Nanobody mutations against Chlorobiaceae carboxylesterase 2

The nanobody covered a mixed surface on carboxylesterase 2 from Chlorobiaceae. CDR2 faced a helix bearing charged side chains, CDR1 and the framework met a neighboring polar turn, and CDR3 ran along a stretch of exposed backbone beside a hydrophobic patch.

Target sequence: MPRNNTMQLTYLDRPSSSPATPAQLLILLHGYGSNERDLYQIGPYVSDRHRIISVRAPLVLEREMYAWFPLAFTPEGIRVDREEAARARVLLCDFLREITRTHLPEGGKPWLMGFSQGAVMSYLAALNEPGLVSGVIALSGQLPDNAEELNLQHDHFRKLPFLVMHGTYDDVLPVGNGTQAREWLSGNIEDITYHQYGMGHEIIPEQLDQIREWLARKS

Starting nanobody: QVQLVESGGALVQPGGSLRLSCAASGFTSSISEMRWYRQAPGKEREWVAAIFYDDGEKTYEDSVKGRFTISRDDARNTVYLQMNSLKPEDTAVYYCAAKLGVVVLDPVGGRNGLHWGQGTQVTVSS

Structure prediction before any mutation:
Amino acid sequence: MPRNNTMQLTYLDRPSSSPATPAQLLILLHGYGSNERDLYQIGPYVSDRHRIISVRAPLVLEREMYAWFPLAFTPEGIRVDREEAARARVLLCDFLREITRTHLPEGGKPWLMGFSQGAVMSYLAALNEPGLVSGVIALSGQLPDNAEELNLQHDHFRKLPFLVMHGTYDDVLPVGNGTQAREWLSGNIEDITYHQYGMGHEIIPEQLDQIREWLARKS
Amino acid sequence: QVQLVESGGALVQPGGSLRLSCAASGFTSSISEMRWYRQAPGKEREWVAAIFYDDGEKTYEDSVKGRFTISRDDARNTVYLQMNSLKPEDTAVYYCAAKLGVVVLDPVGGRNGLHWGQGTQVTVSS
Repeated sequence: MPRNNTMQLTYLDRPSSSPATPAQLLILLHGYGSNERDLYQIGPYVSDRHRIISVRAPLVLEREMYAWFPLAFTPEGIRVDREEAARARVLLCDFLREITRTHLPEGGKPWLMGFSQGAVMSYLAALNEPGLVSGVIALSGQLPDNAEELNLQHDHFRKLPFLVMHGTYDDVLPVGNGTQAREWLSGNIEDITYHQYGMGHEIIPEQLDQIREWLARKS
Repeated sequence: QVQLVESGGALVQPGGSLRLSCAASGFTSSISEMRWYRQAPGKEREWVAAIFYDDGEKTYEDSVKGRFTISRDDARNTVYLQMNSLKPEDTAVYYCAAKLGVVVLDPVGGRNGLHWGQGTQVTVSS
């Protein structure tokens, strides 16, 4: 499977099987300790019309295990290091500008789909630079606890559609992270869709059907 | 109960060959990649090889390229490490590890970390 590494981040690229007019782009962001293959395989299940870009996170934990930012382990649980997350967000947003210039030259903005730490990255990109994206699919993620501080472009941010999904038995990021994101987004964006599933920290086939339908409606 | 069981470790002479096996059982989620690691006495565990289930791509640590081959047998849920031209520095406990995909084809939950076997001892000595 050929990697593209001529940009700031390494990625896998799958042309759409039924290209949209105008062109559409879906960016996949994997979780901590994973790689660009993990979500790549689900692209065809969620859209035939979007070109799929599955991005490798920039930090090497070990071969084929990558992260957007390091995890801080505390007695109270896993915490997001705001400074490291901000550095990762800058890299991601620079990548989004570059991939957009390459694949959307006639206009448009990519859709983001992130799982776990990749969902955190999707929130960070949308909060800091809502003009770079068309919408966000956040899977088993966590809204940054400083989201209110980051939401400086409120008029643009509130127009972004969000799909938020979470497992009720998730023992990595408890379902309260999903419901907290839903609650905050309901007060801050116009278009929020939220689903819960009887699952753990994972993606199941029922979600893929619902993501496909959501993307078709919003794109 | 997810289990990985390594076998095939033995004492061999330098220049010899061994084939390690890693049998997987109890996995209800799709395995996305299988890996071999090794740990020599007093050293950190190090990655040796990986095989990706999506396209069959194989990757190797530089010191084993051309000597070791990873392969899989889907019918037996087993991954192999063929080790040729063995050297004393290959002496280690060899572990297999499975990485699951986030997309679960069976509704039982998936995992993001590595699942480890118990290890099998390879000793290369004259």

All complexes were modeled, and the binding outcomes drawn from them are predictions, not measurements. Numbering is sequential along each chain rather than by an antibody scheme. Each step mutated the baseline, meaning the best nanobody up to that point.

Step 1, F52→M in CDR2, gave a poorer predicted binder, and the starting design stayed the baseline. The phenylalanine had rested against target R37 and E64. The mutant could not be placed reliably, so its contacts were unknown, but a flat ring may support those long side chains better than a flexible methionine does.

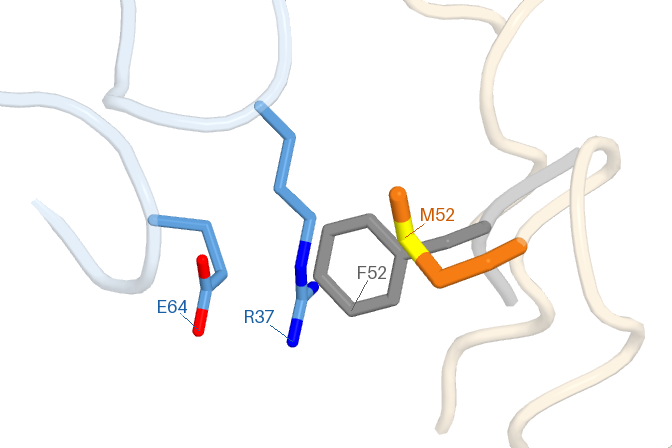
F52→M beside target R37 and E64, with the old side chain in gray, the new one in orange and target residues in blue. Dashes in these pictures mark polar contacts in a single prediction; a bond that most other predictions lack is treated as absent in the text.

Step 2 made V102→M in CDR3, which was expected to reduce affinity and was dropped. The valine had nestled against target D38, F115 and I203, while its backbone hydrogen-bonded to D38 and I203. No dependable pose emerged for methionine. Its longer side chain may have been hard to fit with the backbone held so close to the target.

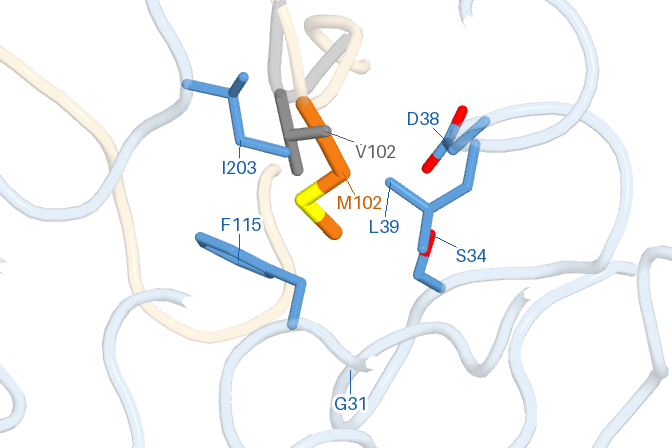
V102→M among target S34, D38, L39, F115 and I203.

Step 3 combined V102→T + V103→F + R111→G, all in CDR3, and produced a much better predicted binder. Threonine, shaped like valine but carrying a hydroxyl, kept the backbone bonds, added a hydrogen bond to target D38, and packed against target L39, F115, E202 and I203. V103 had touched target I42 and I203, and the larger phenylalanine extended that contact over I204, P205 and L208. R111 had had no steady partner, and glycine only grazed target V172.

Further along the loop, binder P107 met target M199, and the backbones of V108 and G109 bonded to target E202. Binder R35 lost its bond to target E64, and K99 its packing on target S34. The added hydrogen bond and wider hydrophobic cover were plausible sources of the gain, though no single mutation could be credited. All three entered the baseline.

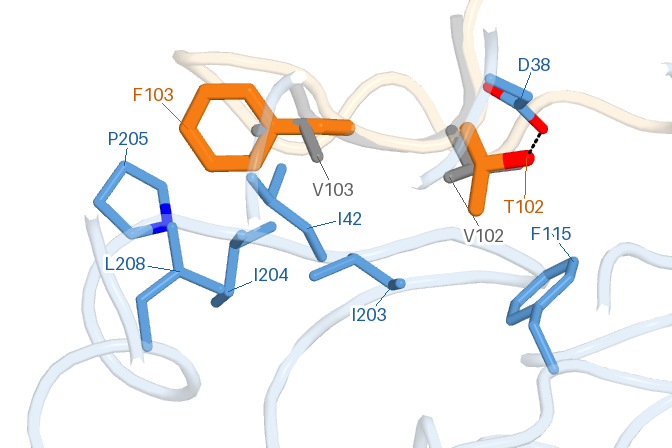
V102→T + V103→F with target D38, I42, F115, I203, I204, P205 and L208.

In step 4, D54→K + V104→I + G110→N was expected to reduce affinity sharply, and the baseline stood. In CDR2, D54 had formed a salt bridge with target R37. In CDR3, V104 had leaned on target E202 and paired with the I203 backbone, while G110 had brushed target H201 and E202. The new pose was uncertain. Lysine beside an arginine suggested repulsion, but the added bulk in CDR3 could also have contributed.

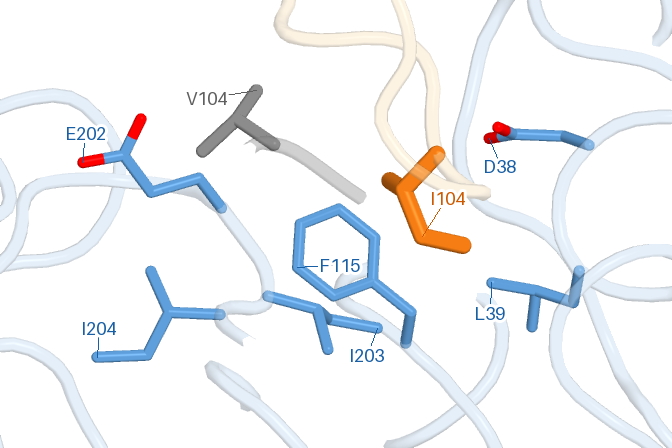
V104→I laid onto the earlier design's pose, near target D38, L39, F115, E202, I203 and I204.

Step 5, F52→E + T102→W + L114→M, spanned CDR2 and CDR3 and gave a much poorer predicted binder, which was discarded. It removed the ring lying on target R37 and E64, the hydroxyl bonded to target D38, and the leucine touching target M65. Tryptophan was probably too large for the threonine's site, although without a trustworthy pose or separate tests the cause remained open.

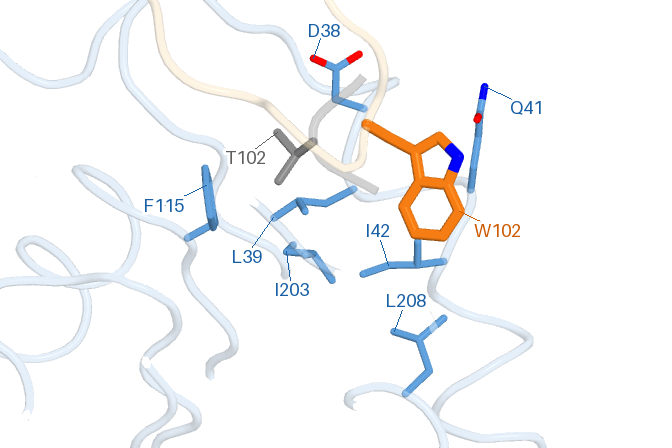
T102→W among target D38, L39, Q41, I42, F115 and I203.

Step 6 introduced D55→E + T102→N + F103→V in the same two loops, and a large reduction in affinity was expected. D55 had bonded to the backbone of target M1 and paired with R37, T102 had bonded to target D38, and F103 had covered the hydrophobic patch. The mutant's contacts could not be established. Valine presumably gave up the ring's reach, and the other substitutions may have misplaced their polar groups. None was kept.

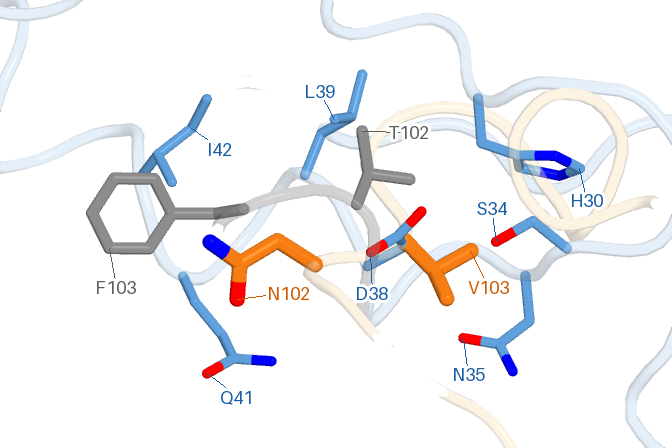
T102→N + F103→V laid onto the earlier design's pose, near target S34, N35, D38, L39, Q41 and I42.

With D54→W in CDR2, step 7 yielded a much poorer predicted binder and left the baseline unchanged. The aspartate had both packed against target R37 and paired with its charge. The mutant settled into no convincing pose, but a bulky, neutral indole cannot form that salt bridge, which may explain the loss.

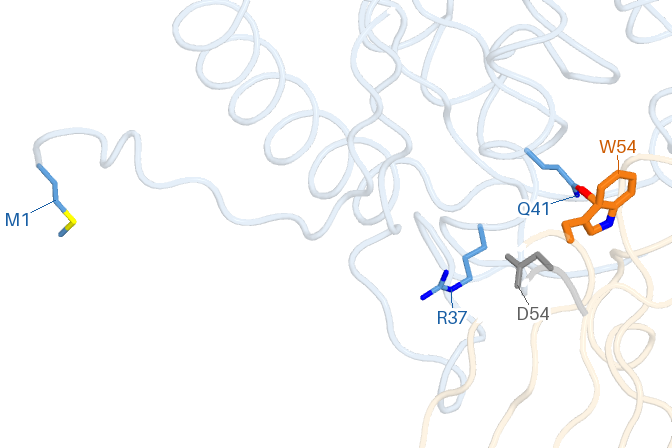
D54→W beside target M1, R37 and Q41.

Step 8, K99→R near the start of CDR3, was expected to enhance affinity and was carried forward. Lysine had hydrogen-bonded to target S34 and touched M65. Arginine instead bonded to the backbones of target G33 and E64. Its broad guanidinium group can bridge separate stretches of chain, which apparently outweighed losing the bond from binder E33 to target N35 and the contact of binder L114 with target M65.

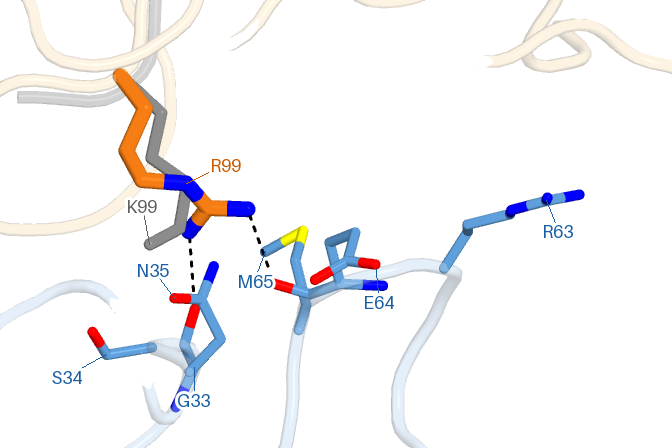
K99→R with target G33, S34, N35, R63, E64 and M65.

Step 9 made N112→L, late in CDR3, and the result was a better predicted binder that became the baseline. Asparagine had only skimmed target H201, whereas leucine packed against target V172. Binder T102 also picked up its contact with target L39 again. The likely benefit was replacing a little-used polar group with a hydrophobic one that had a matching partner.

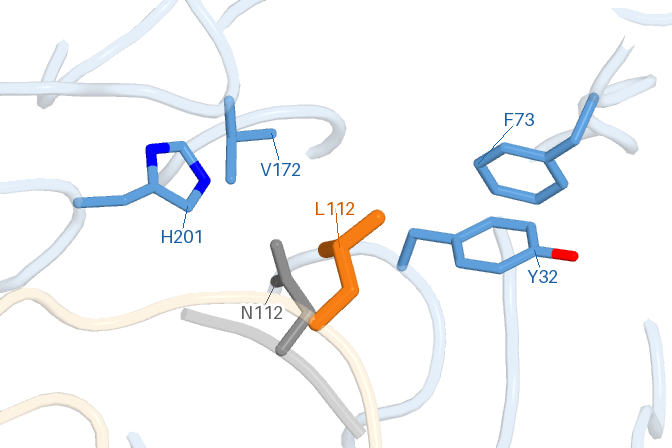
N112→L near target Y32, F73, V172 and H201.

In step 10, R99→F in CDR3 was expected to reduce affinity greatly and was rejected. The ring lay against target S34 but had no donors to replace arginine's bonds to the target G33 and E64 backbones. Binder L112 also traded target V172 for F115 and H201, and binder G109 lost its backbone bond to H201. The new packing seemingly could not repay those losses.

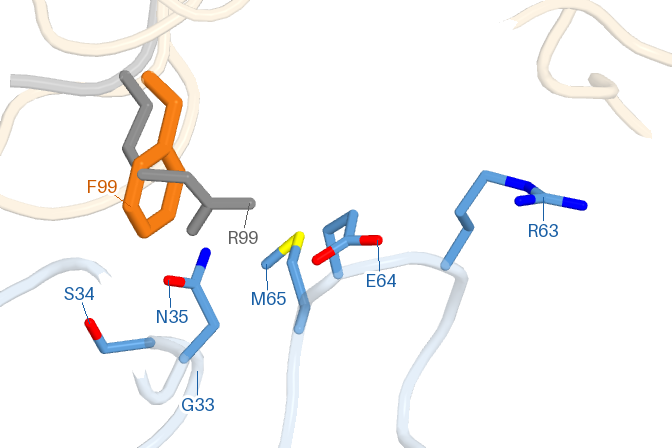
R99→F with target G33, S34, N35, R63, E64 and M65.

Step 11, V104→L in CDR3, made the nanobody a much poorer predicted binder, so valine stayed. Leucine preserved both the packing on target E202 and the backbone bond to I203. The losses came further along, where binder P107 left target M199, V108 lost its bond to target E202, and G109 lost its bond to target H201. The compact, beta-branched valine may have helped shape the loop for those contacts.

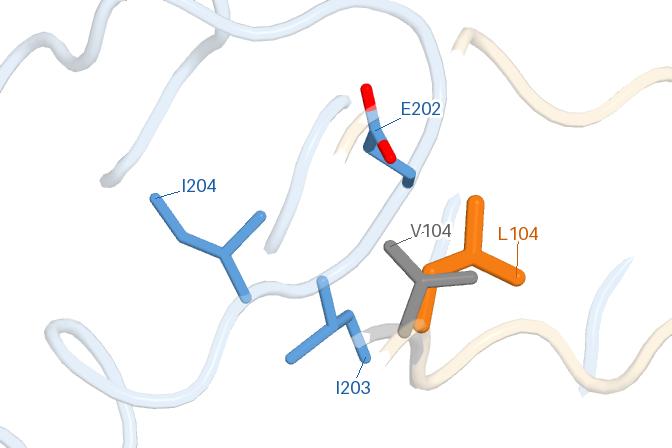
V104→L beside target E202, I203 and I204.

Step 12 placed D54→M in CDR2, which was expected to reduce affinity and was not retained. Methionine packed against target R37 and Q41, as aspartate did in this baseline, but lacked its salt bridge to R37 and hydrogen bond to Q41. Binder D55 also lost its bond to target M1. Together with step 7, this suggested that the position needed polar pairing as well as packing.

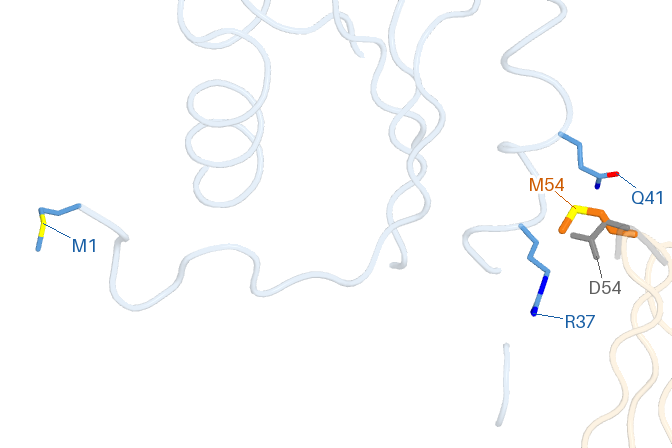
D54→M beside target M1, R37 and Q41.

From T102→Y in CDR3, step 13 gave a much poorer predicted binder, and the baseline held. Tyrosine kept the backbone bond to target I203 and packed on I42 and I203, but gave up threonine's bonds to target D38 and its contacts with L39, F115 and E202. Binder G109 and G110 lost backbone bonds to target H201 and E202, respectively. The ring appeared too large for the site.

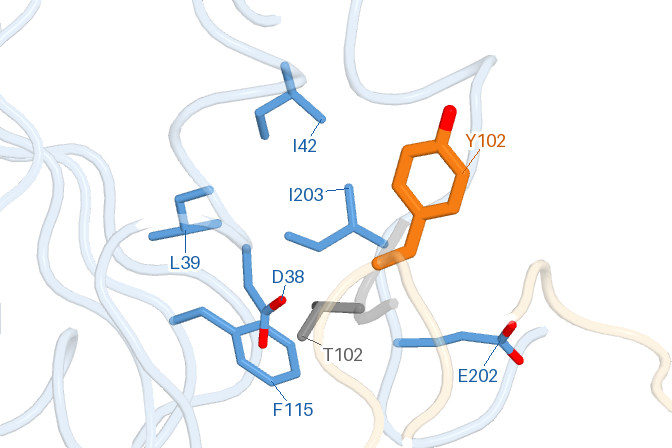
T102→Y among target D38, L39, I42, F115, E202 and I203.

Step 14 put T102→I at the same position, where it was expected to reduce affinity markedly and was set aside. Isoleucine still touched target L39 and I203, but the hydrogen bonds to D38 and I203 disappeared and the pose shifted. Binder R99 exchanged its bonds to the target backbone for a salt bridge with D38 and contact with M65, while binder F103 lost target P205. Beta-branching alone was evidently insufficient, and both the extra bulk and the missing hydroxyl may have mattered.

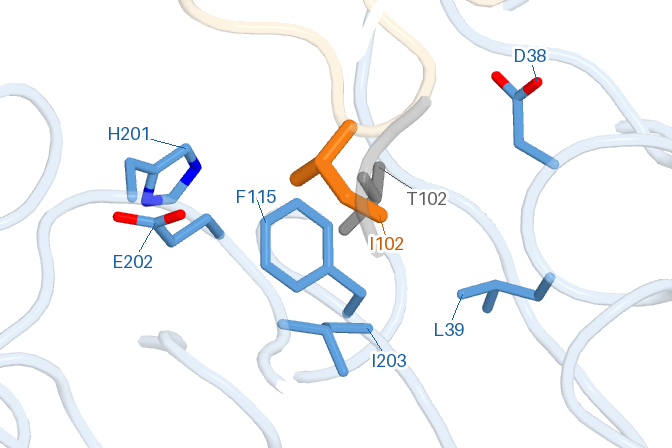
T102→I among target D38, L39, F115, H201, E202 and I203.

The best design overall was the baseline from step 9, carrying K99→R + V102→T + V103→F + R111→G + N112→L. It was a much better predicted binder than the starting nanobody, and its interface was modeled with confidence.

Final nanobody: QVQLVESGGALVQPGGSLRLSCAASGFTSSISEMRWYRQAPGKEREWVAAIFYDDGEKTYEDSVKGRFTISRDDARNTVYLQMNSLKPEDTAVYYCAARLGTFVLDPVGGGLGLHWGQGTQVTVSS

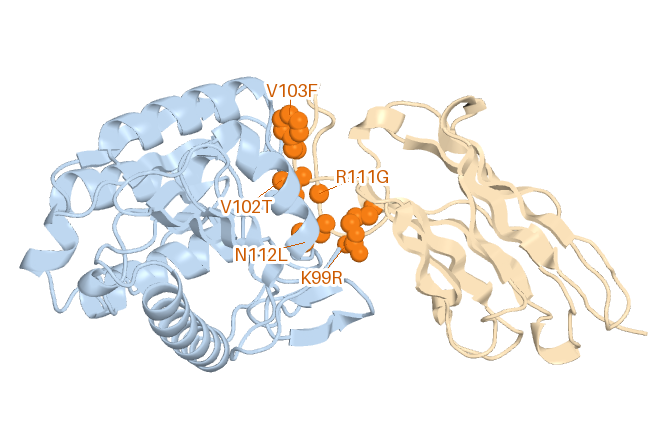
The whole final complex, with the target in pale blue, the binder in pale orange and side chains that differ from the start as orange spheres.

The predictions favored a CDR3 whose backbone bonded along target H201 to I203. Its preferred side chains were a small, hydroxyl-bearing threonine at 102 for target D38 and an aromatic ring at 103 for the hydrophobic patch, although that ring was never tested alone. They also favored compact valine at 104, arginine at 99 to reach the target backbone, and leucine at 112 against target V172.

In CDR2, the favored arrangement surrounded target R37 with F52 and the acidic D54, D55 and E57. Binder R35, Y37 and W47 held the target's E62 to M65 turn but were never varied. The predictions argued against larger residues at 102, leucine at 104, and removing the ring at 52, the negative charge at 54 or the hydrogen-bond donors at 99.